Fitting an antibody to an arginine-rich face of a head-tail adaptor protein

How does an antibody grip a surface crowded with arginines, interspersed with glutamates and small nonpolar patches? That was the chemical problem posed by this site on a Deinococcus head-tail adaptor protein. All the complexes here were modelled, and every binding outcome was a prediction drawn from them, never a measurement.

The target, possibly a single domain: MSAHATLRRPEPEVVTLLVRTTTAGRLGEGTATYAPGETVRARVSPITAEQANRAGLSSTVTRLRIRFVPTRPVAVGDRYQLRGRTWEAISVEGRTSYAAALVEARP

The starting antibody Fv: VH: EVKLVESGGGLVKPGGSLKLSCAASGFTFSSYYMSWIRQTPEKRLEWVATISAGGSYTYYPDSVKGRFTISKDNARNTLYLQMSSLRSGDTALYYCTRLGLGSFPGLVWGQGTTVTVSS VL: DVLMTQTPLSLPVSLGDQASISCRSSQSDPEDDEEIDVEWYLQKPGQSPKLLIYKTSNRASGVPDRFSGSGSGTDFTLKISRVEAEDLGVYYCFQDDLGPLTFGSGTKLEIK

Predicted structure:
């Protein structure tokens, strides 16, 4: 929903896509690790408390929307490095020309 | 000073092939998306291809998809465009460009190299 | 996908006139609350295009203040308040789609 808020499109910035690797332990347990993958040009926008509330999300957590042209299908749980922090996708949207991920900072 | 120098243009027959090169200097080449943009004899600017900073992701309009291949060598600071199945409509001045990022907005252009496709 | 419609294609002027060039994008992403931005380039005869305006209204370094950009939604305008001889050439509007790049058809600014 657009509430007539007009924001200038953010300048492209670098986002590192993290690559998940699951390493089987000696007893069959899996361990997930994340390592830097390729960087992409992305547009990164904040999510307001009002927008979060309308989506049924806690308004006390900082969230970003990351928009980029994907290299593979995007998924919930994908992780990104930007602005000195690691972020995790809580929802994703695939479009013909771009993907968008709503992300939260990891603790 | 950012500098982009294209080379490899020339006269080629329809159906032929040609490989363009672009030597880059004055910036961290591996940090930027790069593109080829061509200018037709009618002075129209047409996007031809884009490649990601690391080189793994490429993008093409339908008009050249399957015929043109963009690539880059980050160790040699060089961008390439391999063209095949050339048509008369591919006749143009081909520019190497660096895409904008952060506090460096806008495209940076080379001087171009001319490709003429003629019988 | 995106088309950038630029008008007029040719703009004859006298030196000292005001000039106005329009650019319309076919795309406004309906799911974003963000307006699109355009850049403006001038190509003087025998030269490569040079950035004049980015983010719709910001003048690039060294661009005289007689150049101004404006617009919102999908409609954008470049104005030159007093045309000088060094302003002659072809003007292009441009949209950066994070990979794909889209140019207007160009406007030739020339003397009457």
């Amino acid at each position: 929903m657009s509430a007539h808020a007009t924001l200038r499109r953010p300048e492209p910035e670098v986002v590192t896509l993290l690559v998940r690797t699951t390493t089987a332990g000696r007893l069959g347990e899996g361990t997930a690790t994340y390592a830097p993958g390729e960087t992409v040009r992305a547009r990164v926008s904040p999510i307001t408390a009002e927008q979060a509330n309308r989506a049924g999300l806690s308004s006390t957590v900082t969230r970003l929307r990351i928009r980029f042209v994907p290299t593979r299908p995007v998924a919930v749980g994908d992780r990104y490095q930007l602005r000195g922090r690691t972020w995790e996708a809580i929802s994703v949207e695939g479009r013909t020309s771009y993907a968008a991920a709503l992300v939260e900072a990891r603790p | 000073e950012v500098k982009l120098v294209e080379s490899g243009g020339g006269l080629v027959k329809p159906g032929g092939s040609l490989k363009l090169s672009c030597a880059a200097s004055g910036f961290t080449f591996s940090s930027y998306y790069m593109s080829w943009i061509r200018q037709t004899p009618e002075k129209r600017l047409e996007w031809v291809a884009t490649i990601s900073a690391g080189g793994s992701y490429t993008y093409y309009p339908d008009s050249v998809k399957g015929r043109f291949t963009i690539s880059k060598d980050n160790a040699r600071n060089t961008l390439y465009l391999q063209m095949s199945s050339l048509r008369s409509g591919d006749t143009a001045l081909y520019y190497c460009t660096r895409l904008g990022l952060g506090s460096f907005p806008g495209l940076v252009w080379g001087q171009g190299t001319t490709v003429t496709v003629s019988s | 996908d995106v088309l950038m419609t630029q008008t007029p294609l040719s703009l004859p002027v006298s030196l000292g006139d005001q000039a106005s060039i329009s650019c319309r994008s076919s795309q406004s992403d309906p799911e974003d609350d963000e307006e699109i931005d355009v850049e403006w380039y001038l190509q003087k005869p025998g030269q490569s295009p040079k950035l004049l305006i980015y983010k719709t209204s910001n003048r690039a370094s060294g661009v005289p203040d007689r150049f101004s950009g404006s617009g919102s939604g999908t409609d954008f305008t470049l104005k030159i308040s007093r045309v000088e001889a060094e302003d002659l050439g072809v003007y292009y509007c441009f949209q950066d789609d994070l990979g794909p790049l889209t140019f207007g058809s160009g406007t030739k600014l020339e003397i009457k």

H: and L: mark the antibody's heavy and light chains, each numbered sequentially; unprefixed residues belong to the target. Each variant was made from, and compared with, the best design so far, the incumbent.

We begin with L:Asp37→Glu in CDR-L1, where the aspartate formed a salt bridge with Arg8. The variant was more likely to bind, by the model, and became the incumbent. Glutamate kept the bridge and also lay against Arg8, so its extra methylene probably improved the fit.

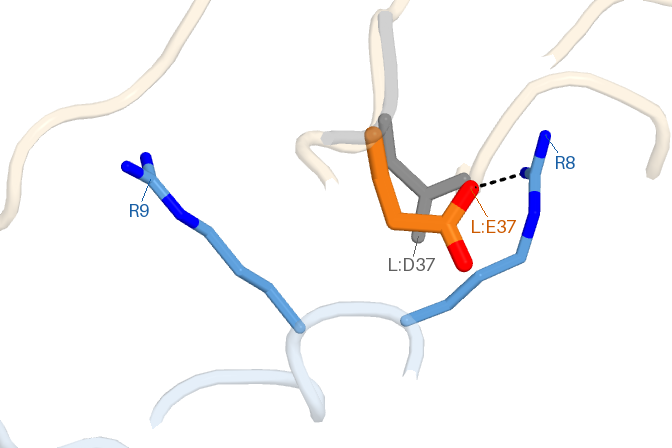
L:Asp37→Glu beside Arg8 and Arg9, with the old side chain gray, the new one orange and target residues blue. Only one of the repeated predictions is pictured each time, with dashes for its possible hydrogen bonds; the text follows the consensus of the predictions, so the two can differ.

In CDR-L3, L:Leu98→Met replaced a leucine nestled against Pro12, Arg41, Ala42 and Arg43. This was expected to hurt. Methionine reached Arg67 but left Pro12 and Arg41, suggesting that a branched side chain filled the spot better.

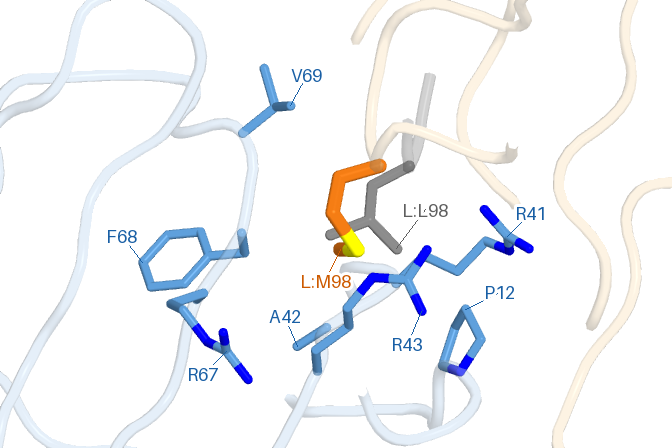
L:Leu98→Met among Pro12, Arg41, Ala42, Arg43 and Arg67.

H:Gly102→Lys added a side chain in CDR-H3, where glycine made a backbone hydrogen bond with Pro12. A stronger binder was expected, and the lysine was carried forward. It preserved that bond and rested on Glu11, while an unfavorable approach between L:Glu39 and Glu11 disappeared. Those gains apparently outweighed having Arg83's positive charge nearby.

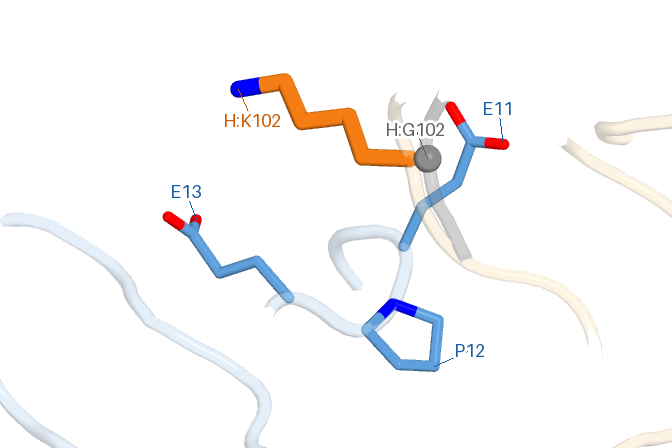
H:Gly102→Lys with Glu11, Pro12 and Glu13.

L:Glu37→Trp exchanged the acid paired with Arg8 for a large aromatic ring. By the model, binding became less likely. Tryptophan touched Arg8 and Arg9 and hydrogen-bonded to the Arg9 backbone, but the salt bridge vanished, as did hydrogen bonds to Arg8 from L:Thr56 and L:Gly71. Bulk seemed a poor substitute for charge.

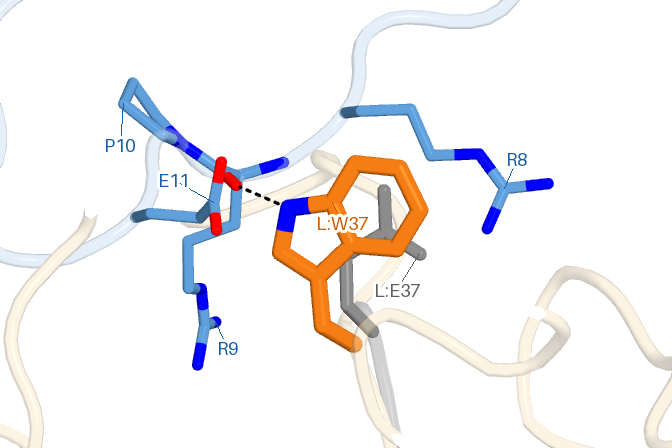
L:Glu37→Trp near Arg8, Arg9, Pro10 and Glu11.

L:Asp32→Ser removed a CDR-L1 acid that bridged to Arg65 and Arg67 and hydrogen-bonded to Tyr98. The prediction hardly moved, and the incumbent stayed. Serine hydrogen-bonded to Arg67, and L:Asp29 gained a salt bridge there, though L:Glu31 came close to the like-charged Glu93. Gains and losses may have cancelled.

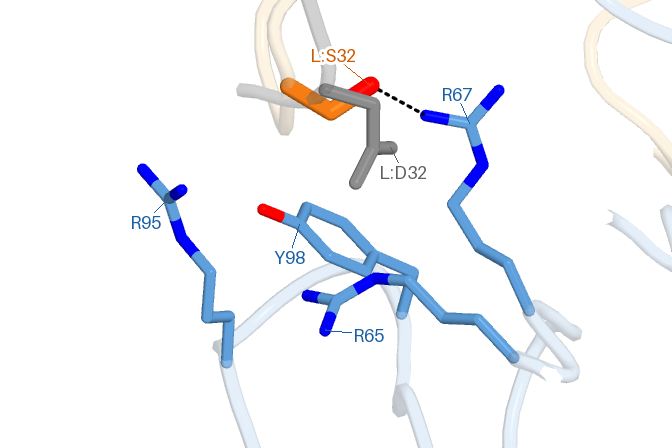
L:Asp32→Ser with Arg65, Arg67, Arg95 and Tyr98.

Over in CDR-H2, H:Ser56→Gly deleted a hydroxyl that hydrogen-bonded to Glu38. This was expected neither to help nor to hurt. Glycine only grazed Glu38, so the serine's bond was probably dispensable.

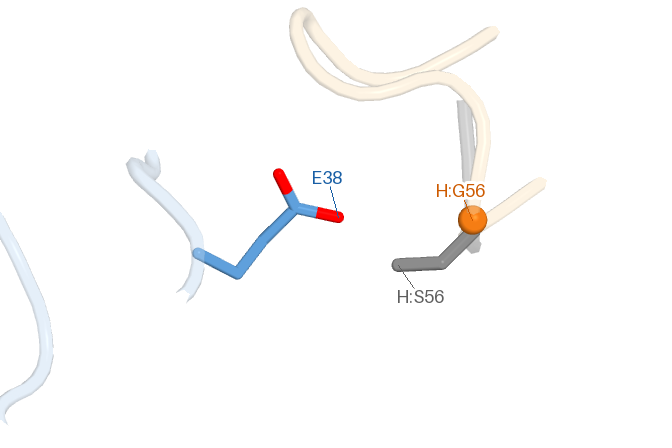
H:Ser56→Gly next to Glu38.

L:Glu34→Asp shortened an acid that lay along Leu7, Arg8 and Arg9 and paired with Arg67. The variant was about as likely to bind, by the model, and was not retained. Aspartate made the same contacts, so either length seemed adequate.

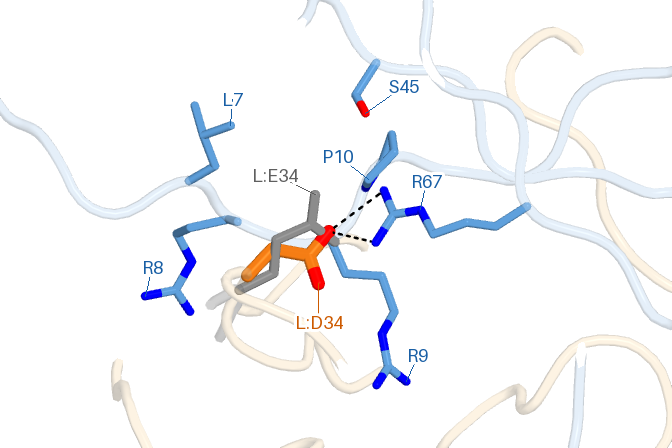
L:Glu34→Asp amid Leu7, Arg8, Arg9, Ser45 and Arg67.

H:Tyr57→Glu put an acid in place of a CDR-H2 ring resting on Thr71. It was expected to be a far weaker binder. The model could not place the antibody with confidence, leaving no new contacts to interpret. Losing the ring while adding negative charge near Glu38 was a plausible cause.

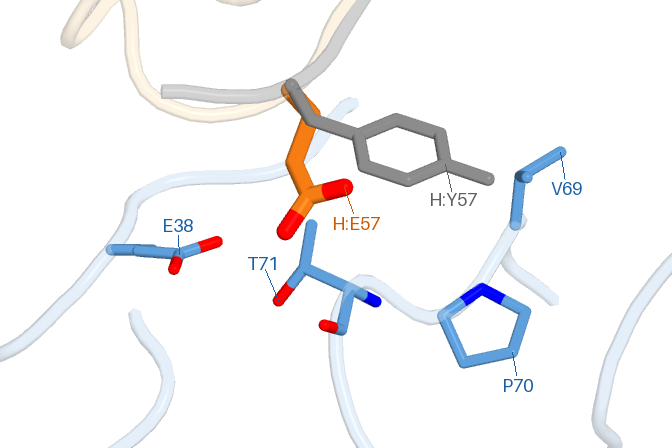
H:Tyr57→Glu, overlaid on the earlier design's pose, with Glu38, Val69, Pro70 and Thr71.

In CDR-L2, L:Thr56→Ser trimmed a methyl group from a residue hydrogen-bonded to Arg8. The predicted chance of binding was essentially unchanged, and threonine stayed. Serine made the same bond, implying that the methyl contributed little.

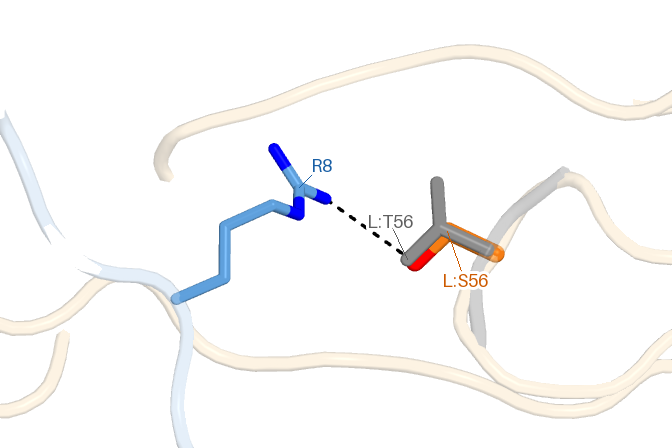
L:Thr56→Ser beside Arg8.

L:Asp32→Ala revisited the aspartate that engaged Arg65, Arg67 and Tyr98. The model made this variant more likely to bind, and it became the incumbent. Alanine had no lasting contact with the target, but L:Asp29 paired with Arg67, while L:Glu31 paired with Arg65 and leaned on Arg67. Neighboring acids apparently took over the job, more fully than they had with serine.

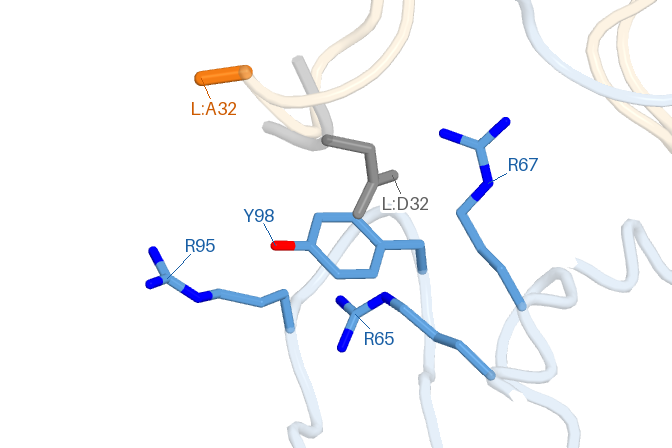
L:Asp32→Ala with Arg65, Arg67, Arg95 and Tyr98.

L:Glu35→Asp shortened a CDR-L1 residue that touched Thr6, made backbone hydrogen bonds with Leu7 and Arg9, and formed a salt bridge with Arg8. The substitution was expected to hurt. Everything survived except the salt bridge, which presumably needed glutamate's reach.

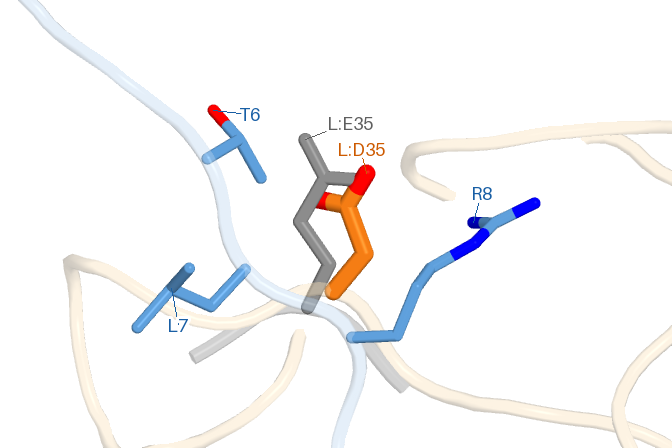
L:Glu35→Asp alongside Thr6, Leu7 and Arg8.

H:Leu99→Ile moved the branch point of a CDR-H3 side chain pressed against Arg41. Binding became far less likely, by the model. Isoleucine still touched Arg41, so the local contact did not explain the drop. Elsewhere, L:Asp29 lost Arg67, L:Thr56 lost Arg8 and L:Leu98 lost Phe68, hinting that branching near the backbone had shifted the wider fit.

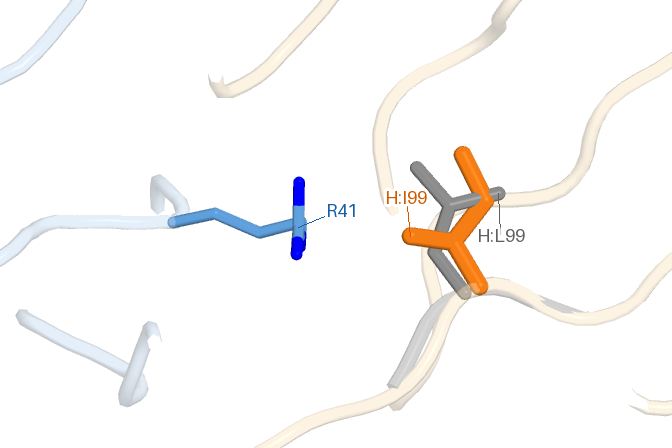
H:Leu99→Ile against Arg41.

Nearby, H:Leu101→Val shrank a side chain that covered Pro12, Glu13 and Val14. A weaker binder was expected. Valine merely brushed Pro12, Val14 and Arg41, and several CDR-L3 contacts were lost too. It was probably too short to fill this patch.

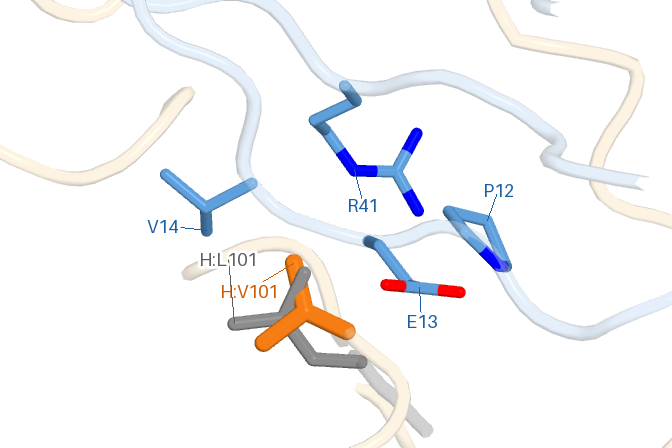
H:Leu101→Val with Pro12, Glu13, Val14 and Arg41.

L:Thr56→Val swapped the hydroxyl that bonded to Arg8 for a methyl of similar size. This was expected to hurt badly. Valine touched Arg8 without a hydrogen bond, and L:Glu37 lost its salt bridge to the same arginine. Given that serine was tolerated, the hydroxyl appeared to matter, perhaps by positioning Arg8 for its other partners.

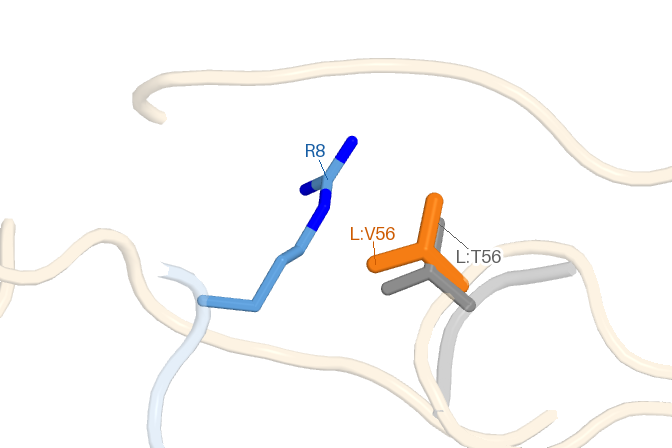
L:Thr56→Val beside Arg8.

H:Ser52→Trp enlarged a small CDR-H2 residue that hydrogen-bonded to Glu38. The variant was far less likely to bind, by the model. Tryptophan spread over Glu38, Val40 and Thr71, but the hydrogen bond went, H:Tyr57 left Glu38, and L:Leu98 lost its hold on Ala42 and its backbone bond to Arg41. Although H:Lys102 gained a salt bridge with Glu13, the ring seemed to crowd its neighbors out of place.

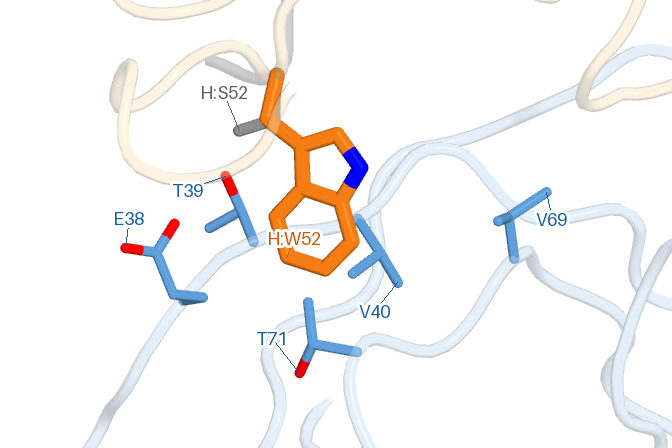
H:Ser52→Trp among Glu38, Thr39, Val40, Val69 and Thr71.

H:Lys102→His altered the residue that rested on Glu11 and bonded to the Pro12 backbone, near Arg83. It was expected to be a weaker binder. Histidine kept both contacts and avoided the like-charge pairing, yet L:Glu34 and L:Leu98 lost contacts elsewhere. A long, reliably positive side chain may have suited the neighborhood of Glu11 better.

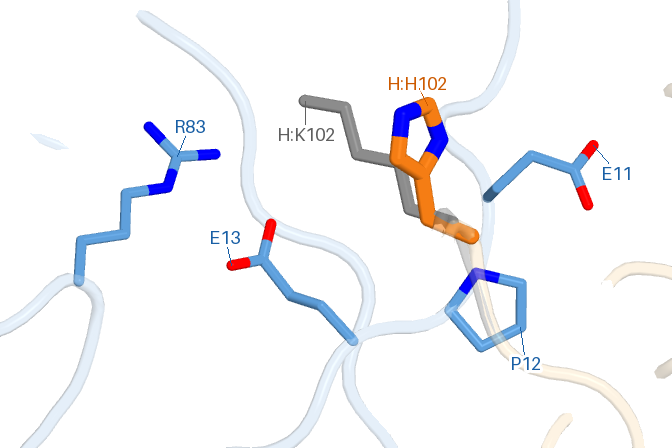
H:Lys102→His with Glu11, Pro12, Glu13 and Arg83.

H:Gly54→Asn added a side chain in CDR-H2, where the glycine backbone hydrogen-bonded to Glu38. The model put binding as less likely. Asparagine bonded to Glu38 through its side chain instead, and L:Leu98 slipped off Phe68. Glycine may have let the loop wrap the carboxylate more comfortably.

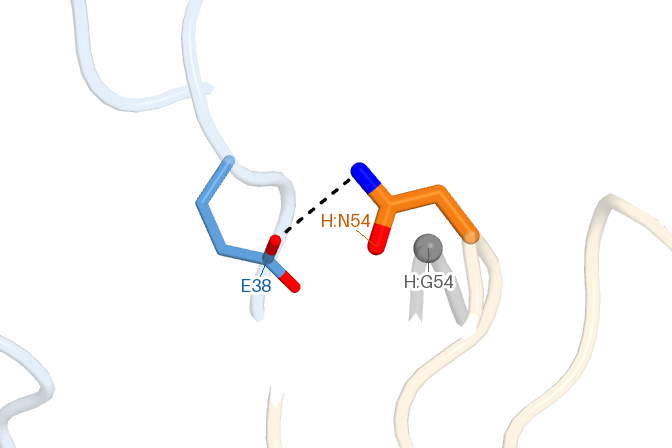
H:Gly54→Asn next to Glu38.

In CDR-H1, H:Tyr33→Arg replaced a ring that lay on Val40 and Arg41 and hydrogen-bonded to the Arg41 backbone. A far weaker binder was expected, and no reliable arrangement of the complex emerged. The substitution probably gave up a well-fitted ring while setting positive charge against Arg41.

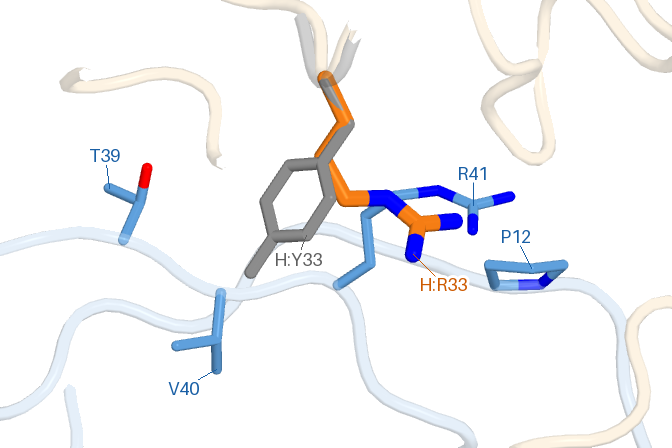
H:Tyr33→Arg, overlaid on the earlier design's pose, with Pro12, Thr39, Val40 and Arg41.

The best design overall carried L:Asp37→Glu, H:Gly102→Lys and L:Asp32→Ala. It was far more likely to bind than the starting antibody, by the model, and its interface was predicted with confidence.

Its sequence: VH: EVKLVESGGGLVKPGGSLKLSCAASGFTFSSYYMSWIRQTPEKRLEWVATISAGGSYTYYPDSVKGRFTISKDNARNTLYLQMSSLRSGDTALYYCTRLGLKSFPGLVWGQGTTVTVSS VL: DVLMTQTPLSLPVSLGDQASISCRSSQSDPEADEEIEVEWYLQKPGQSPKLLIYKTSNRASGVPDRFSGSGSGTDFTLKISRVEAEDLGVYYCFQDDLGPLTFGSGTKLEIK

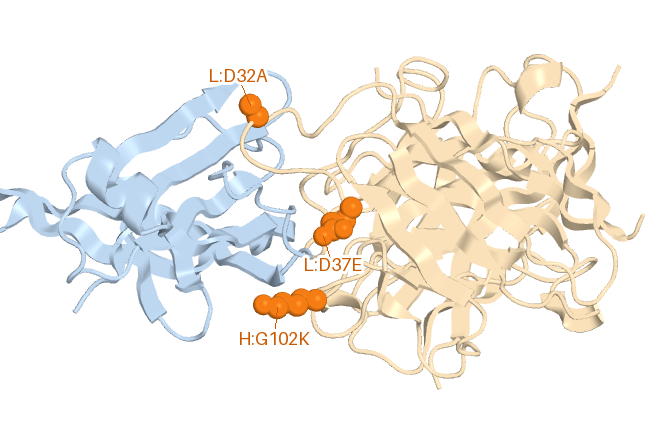
The whole final complex, with the target pale blue, the binder pale orange and side chains that differ from the start as orange spheres.

So what did this target want? Around Arg8, the predictions favored the reach of glutamate at L:35 and L:37, with a hydroxyl at L:56. Either acid served at L:34 opposite Arg67, and alanine was preferred at L:32, where its acidic neighbors could tend Arg65 and Arg67. Near Glu11, they favored lysine at H:102.

Across the patch from Pro12 to Val14 and from Val40 to Arg43, they favored tyrosine at H:33 and leucine at H:99, H:101 and L:98, where even conservative substitutions were expected to hurt. Around Glu38, they favored small residues, serine at H:52 and glycine at H:54, flanked by tyrosine at H:57, while H:56 tolerated losing its hydroxyl.

The predictions argued against charges in place of those tyrosines, tryptophan at H:52 or L:37, and removing polar partners from Arg8. Even on this arginine-rich face, the placement of the acids appeared to matter more than their number.